Designing a minibinder against dynein axonemal light chain 1

The starting design was a 63-residue minibinder whose two helices and connecting loop lay against dynein axonemal light chain 1 from Adineta.

Target sequence: MAVKNQTRSVQTLRRESANNEVHPISTSEAIARWEKQTGQSAHQAKEIMLNGYYPPINVMDATIEKLLHCEKLSLSTNMIERIAHLNGLRHLKILSLGRNLLTNLLHLEVLNETLEELWISYNSIQKFDGILNMKKLRVLYISNNQIKDWSEIRHLASVDTLEDLVLYGNPIHDEWKKGEDAWLEAVHKLLKSLKKLDGLFLKQDFDN

Starting design: MLTKEEKLKIVRELHKELTKKYSEKKKELFKNGAKSFSKEDYEEFTELFKVLTKAEEYIHYNQ

Modelled complex:
Amino acid sequence: MAVKNQTRSVQTLRRESANNEVHPISTSEAIARWEKQTGQSAHQAKEIMLNGYYPPINVMDATIEKLLHCEKLSLSTNMIERIAHLNGLRHLKILSLGRNLLTNLLHLEVLNETLEELWISYNSIQKFDGILNMKKLRVLYISNNQIKDWSEIRHLASVDTLEDLVLYGNPIHDEWKKGEDAWLEAVHKLLKSLKKLDGLFLKQDFDN
Amino acid sequence: MLTKEEKLKIVRELHKELTKKYSEKKKELFKNGAKSFSKEDYEEFTELFKVLTKAEEYIHYNQ
């Protein structure tokens, strides 16, 4: 799929070089490019990968509401500041929002009945508000965020389906000085449904 | 020659340093939000993404 842009005028190319700024795009533009590149219709697709776009995505707009059959959506490695417009994704099981500019998990509640995996590492999230009523969430990858308070871990206990958690690189983990075994035990004591923490299987999943 | 565990230790230390640099660069580059920014600065930032991602993939695959 080659783009034939070599025939553009020298004047056009010089103007683009002189304007050395990147202008982010919305999900509307990203989805249009994805449809053109893949030959698929977004409203029929089960998996849509919009990760690592250039220009990067900074706005989740209403076109996301049209992804009615989507089961896996990736928006990772973009510049998204706010989660929005997920209210049409009634079949969404896996959502990837890693490496964005998120500070909270608000507006994920519309996925409470269906979401099974949330991959949201490398953001600036401090609280689990937004996912505490998830009914099917099994996997939460939230490494390298800003989770600091142990009260947040206690809140996460309401998500009793949670099996696989990654907290590595949050202040709560980085300030822990009592060794890795004690870290696993301390978190597992609060989150009894867990089977795996930071890539390591917890004791109850193995004979001792 | 380095053992797998010595390599993993080195990559974990590198990942820690890269994560710090990534966080500092993100803060500076987007101090006015995600509206528009220097193409040169963004390209440097995206190269940092790529290196950080490779370190993470190595750690994930080898731990």

Binder residues H15, Y22, L52 and E56 gathered around target Y122, while binder F30, F37 and Y42 covered a largely nonpolar patch formed by target V22, Y54, P56, M79 and L101. All structures and outcomes here are a model's predictions, unverified by experiment. Each trial altered the best design so far, called the baseline.

1. A34G removed the methyl group from a binder loop residue that touched target M79 and E81 and made backbone hydrogen bonds to N58 and E81. Against the baseline, predicted binding was weaker, and the change was dropped. The binder could not be placed reliably, perhaps because glycine loosened the loop.

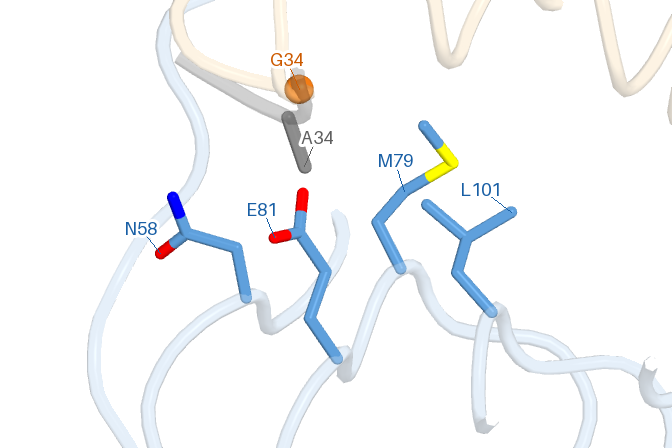
A34G beside target N58, M79, E81 and L101, with the old side chain gray, the new orange and target residues blue. The close-ups each come from a single predicted structure, whose polar contacts are dashed; only those that persist from model to model count as bonds in the text.

2. K35Q and F37W changed the binder loop, where K35 grazed target P24, and F37 paired backbones with target V22 and lay against V22, P56 and M79. Predicted affinity went down, and neither was kept. The resulting pose was uncertain. Tryptophan may have been too bulky, though its effect was not isolated.

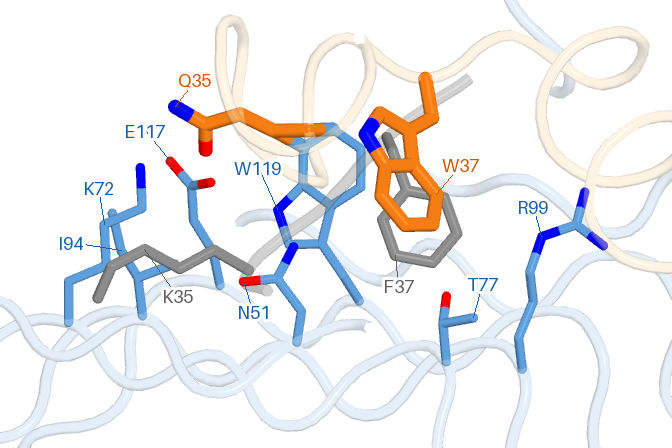
F37W and K35Q, with target residues including T77, R99 and W119.

3. K35H and Q63H replaced binder residues that only brushed the target, the first at P24 and the second at D198 and G199. The model suggested lower affinity than before, so the baseline stood. No dependable pose emerged, and such light original contacts do not explain the loss.

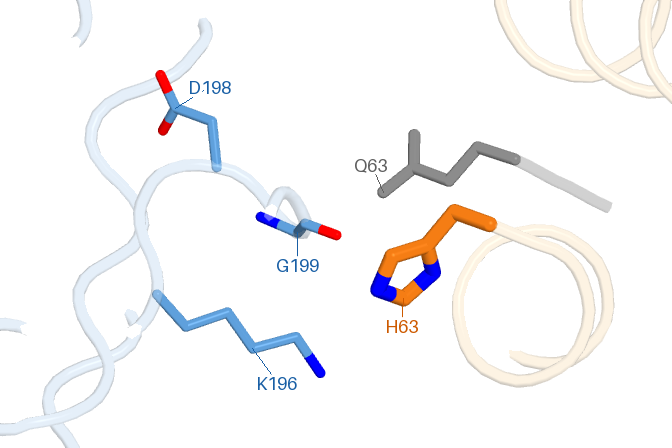
Q63H with target K196, D198 and G199.

4. E40S and L52W altered the binder's second helix, where E40 just reached target N20 and L52 rested on target Y122. The variant was a weaker predicted binder than the baseline and was discarded. Its contacts were unresolved, but a large indole may have crowded the site around Y122.

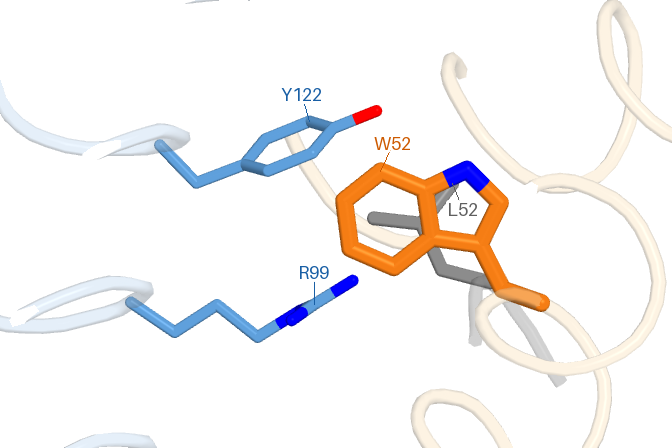
L52W with target R99 and Y122.

5. F45Y and F49W enlarged two rings on the same helix. F45 had no lasting target contact, and F49 lay against target T77. Compared with the baseline, predicted binding was stronger, and both changes were carried forward. W49 reached target R99 as well as T77, while Y45 still had no steady partner. Contact between indole and arginine may have helped in this pose, but either change could have been responsible.

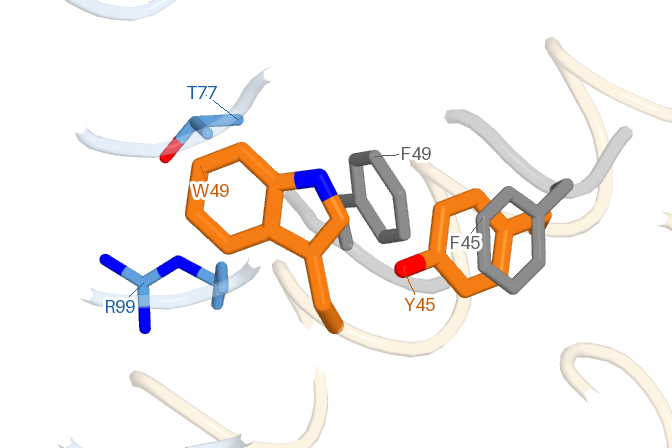
F49W and F45Y with target T77 and R99.

6. A34M and S36T changed the binder loop. A34 met target N58, M79 and E81, while S36 hydrogen-bonded to target E21 and touched H23. Predicted affinity fell sharply, and the pair was rejected. The model found no convincing placement. Methionine may not have fitted where alanine sat, or branched threonine may have disturbed the loop as it then lay.

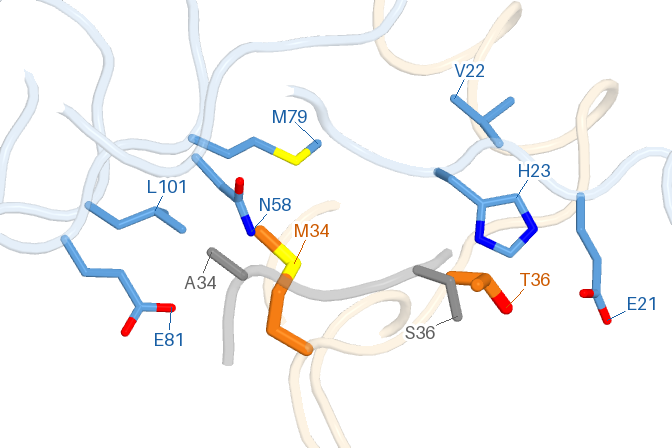
A34M and S36T with target E21, H23, N58, M79 and E81.

7. F37Y added a hydroxyl to the binder ring lying among target V22, P24, P56 and M79, and E40D shortened a side chain with no steady contact. The model put affinity lower than before, and neither was retained. The pose was unreliable, possibly reflecting the cost of burying a hydroxyl among nonpolar groups.

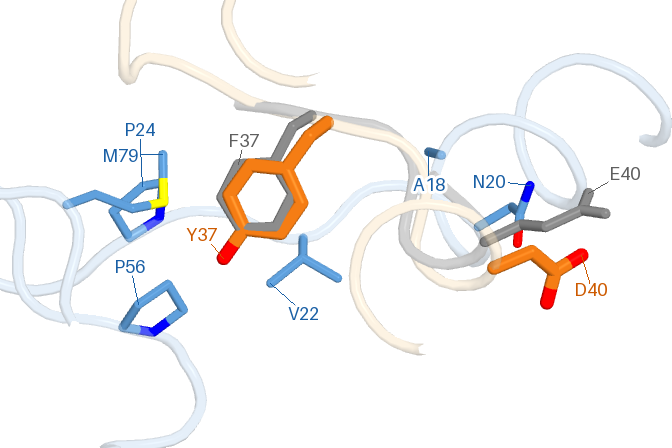
F37Y and E40D with target N20, V22, P24, P56 and M79.

8. K26R was combined with F37W. Binder K26 hydrogen-bonded to the target backbone at N100 and Y122 and touched L101, while F37 occupied its nonpolar patch. The variant was predicted to be a far weaker binder than the baseline and was set aside. Its contacts could not be assigned. A second loss involving F37W suggested limited room there, although arginine may also have disrupted the lysine's bonds.

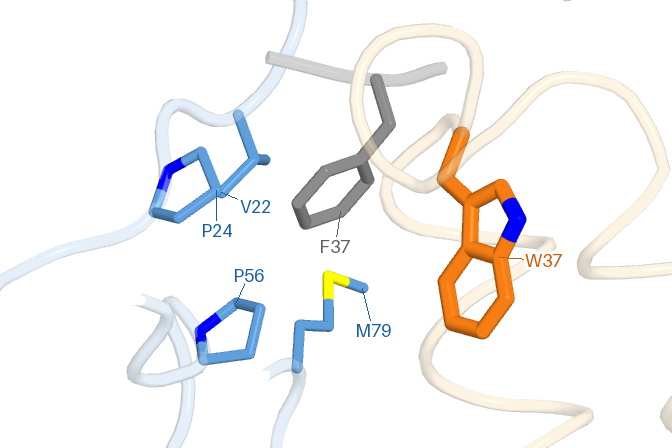
F37W with target V22, P24, P56 and M79.

9. Y22M removed a binder ring from target Y122, and S36D replaced the serine bonded to target E21. Relative to the baseline, computed binding was weaker, and both were dropped. No clear pose resulted. Lost aromatic packing and repulsion between aspartate and E21 were both plausible causes.

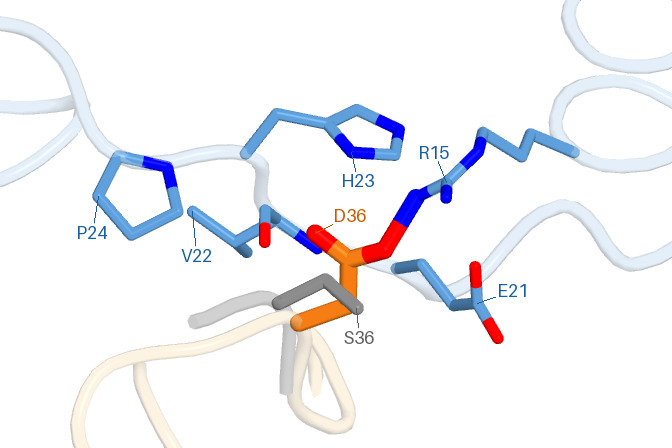
S36D with target R15, E21 and H23.

10. G33Y replaced a binder loop glycine that skimmed target E81, and E56I replaced a glutamate that touched and hydrogen-bonded to target Y122. Predicted affinity dropped steeply, so the baseline remained. The binder's position became uncertain. Isoleucine cannot supply that hydrogen bond, and tyrosine may have strained a turn suited to glycine.

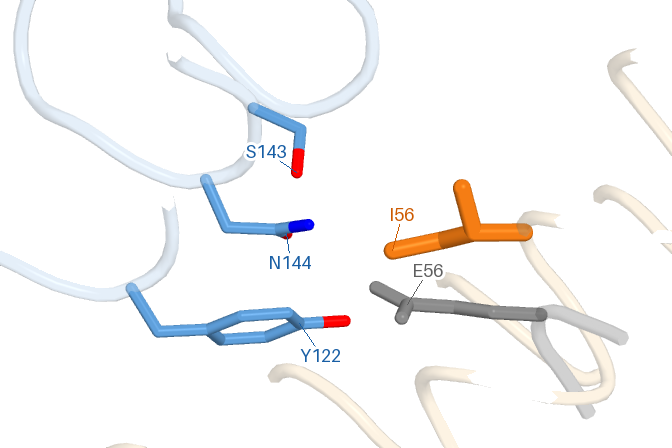
E56I with target Y122, S143 and N144.

11. S36Y enlarged the binder residue beside target E21 and H23, while Y42V shrank the one lying on target Y54 and P56. The model suggested much lower affinity than before, and neither was kept. It offered no trustworthy arrangement. Valine probably covered less of the target's rings, and the new tyrosine may have crowded the loop.

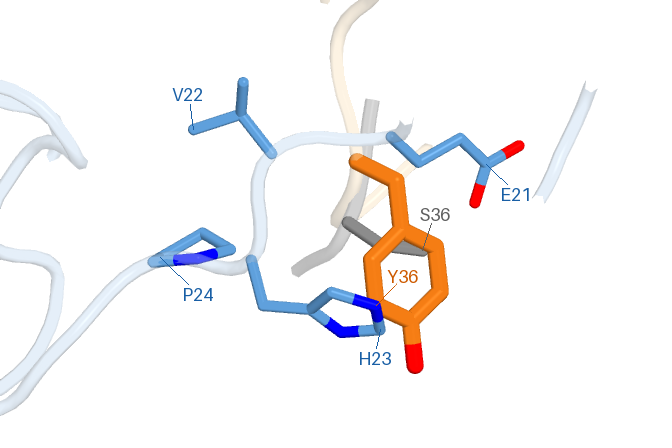
S36Y with target E21, V22, H23 and P24.

12. W49A removed the binder indole that rested on target T77 and R99. The variant was a stronger predicted binder than the baseline and replaced it. Alanine scarcely reached either residue, and the binder shifted. Binder T19 gained a hydrogen bond to target Y122, binder Y22 met target R99, and binder Y42 bonded to the backbone of target Y53. Binder A34 lost its bonds to target N58 and E81 and its contact with M79. The small side chain apparently allowed a better overall fit, even though tryptophan had been part of an earlier gain.

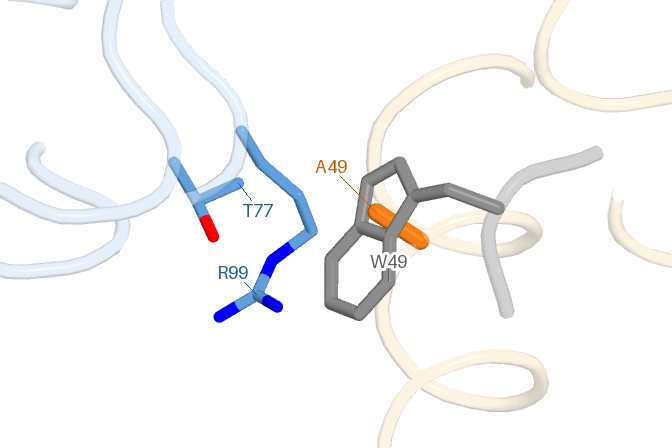
W49A with target T77 and R99.

13. S38T changed a binder residue lightly touching target N20, E21 and V22, and Y42W replaced the tyrosine that bonded to target Y53 and covered Y54 and P56. Against the baseline, predicted binding was stronger, and both were adopted. T38 stayed peripheral, while W42 spread across target Y54, P56, T77, N78 and M79. That broader coverage probably outweighed the loss of the tyrosine's bond and of contacts from binder S36 and K39 to target H23 and V22, though the changes were not tested separately.

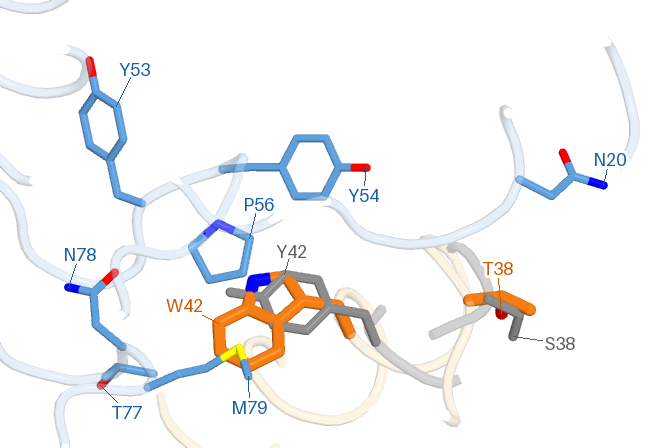
Y42W and S38T with target N20, Y54, P56, T77, N78 and M79.

14. R12K replaced a binder arginine that grazed target D198, and S36T replaced a serine now lacking any steady contact. Predicted affinity went up, and both entered the baseline. Neither new residue held the target. Binder Q63 gained a bond to the backbone of target G199, while binder H15 lost its bond to target Y122 and binder Y61 its packing against target Y141. These contacts do not readily explain the gain.

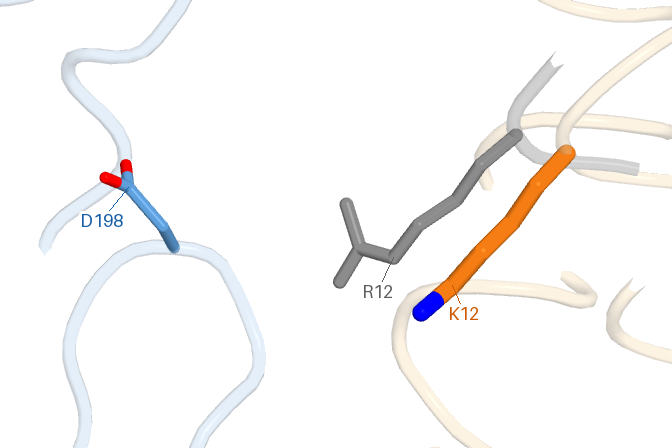
R12K with target D198.

15. T19V and T46V each exchanged a binder hydroxyl for a methyl group. T19 touched and hydrogen-bonded to target Y122, and T46 brushed target G52 and T77. The model placed affinity higher than before, and both were kept. V19 stayed against Y122, and V46 settled onto G52. Better nonpolar packing may have offset the loss of the threonine's bond and of those from binder K39 and Q63 to target N20 and G199.

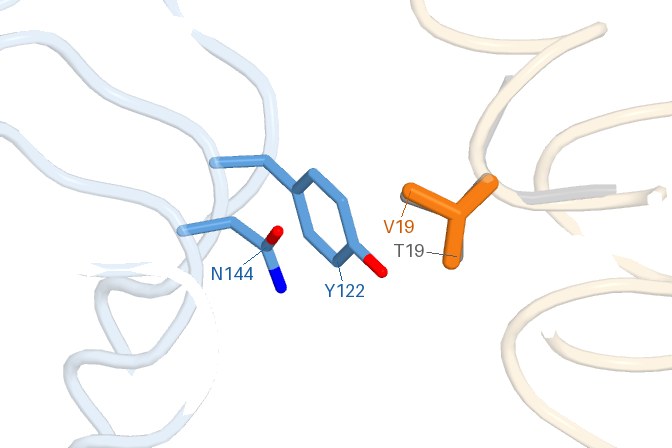
T19V with target Y122 and N144.

16. Y22Q replaced the binder ring lying on target R99 and Y122, and Y61F trimmed one that just reached target Y141 and K196. The variant was a weaker predicted binder than the baseline and was discarded. Binder Q22 and T53 hydrogen-bonded to target R99, and binder A49 and L52 leaned on it, but positions 22 and 52 no longer covered Y122. F61 had no steady contact. The new bonds apparently could not replace the packing around Y122.

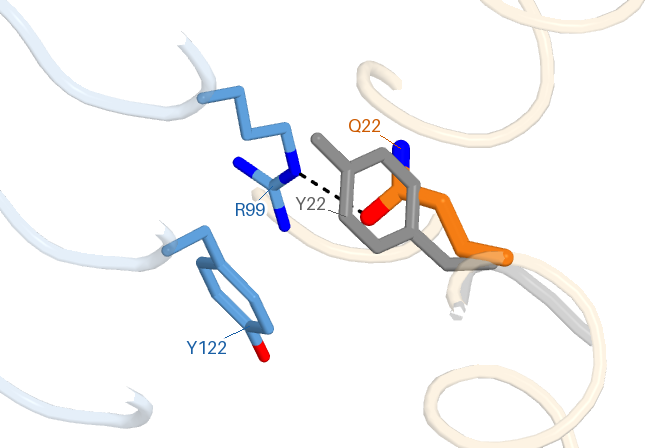
Y22Q with target R99 and Y122.

The best design came from trial 15 and was predicted to bind far better than the start, with a confidently modelled interface. It carried R12K, T19V, S36T, S38T, Y42W, F45Y, T46V and F49A.

Final design: MLTKEEKLKIVKELHKELVKKYSEKKKELFKNGAKTFTKEDWEEYVELAKVLTKAEEYIHYNQ

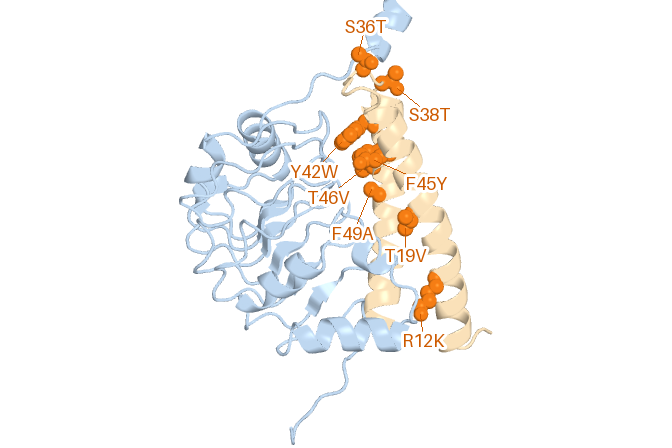
The final complex, with the target pale blue, the binder pale orange and side chains that differ from the start as orange spheres.

The predictions favor a binder that encloses target Y122, using compact nonpolar V19 and L52, aromatic Y22, and hydrogen bonds from K26 and E56. On the target patch around V22, Y54, P56 and M79, they favor binder phenylalanines at 30 and 37 and a broad tryptophan at 42. Further along the second helix, valine suited position 46 and alanine suited 49, the only gain traced to a single change. Binder H60, never varied, added hydrogen bonds to target Y141, D164 and K196.

The predictions disfavored glycine at binder position 34. Less certainly, since the changes came in pairs, they argue against extra bulk at 33, 34, 37 or 52, removing the rings at 22 or 42, and replacing K26 or E56. Added contact with target R99 appeared to be a poor trade for uncovering Y122.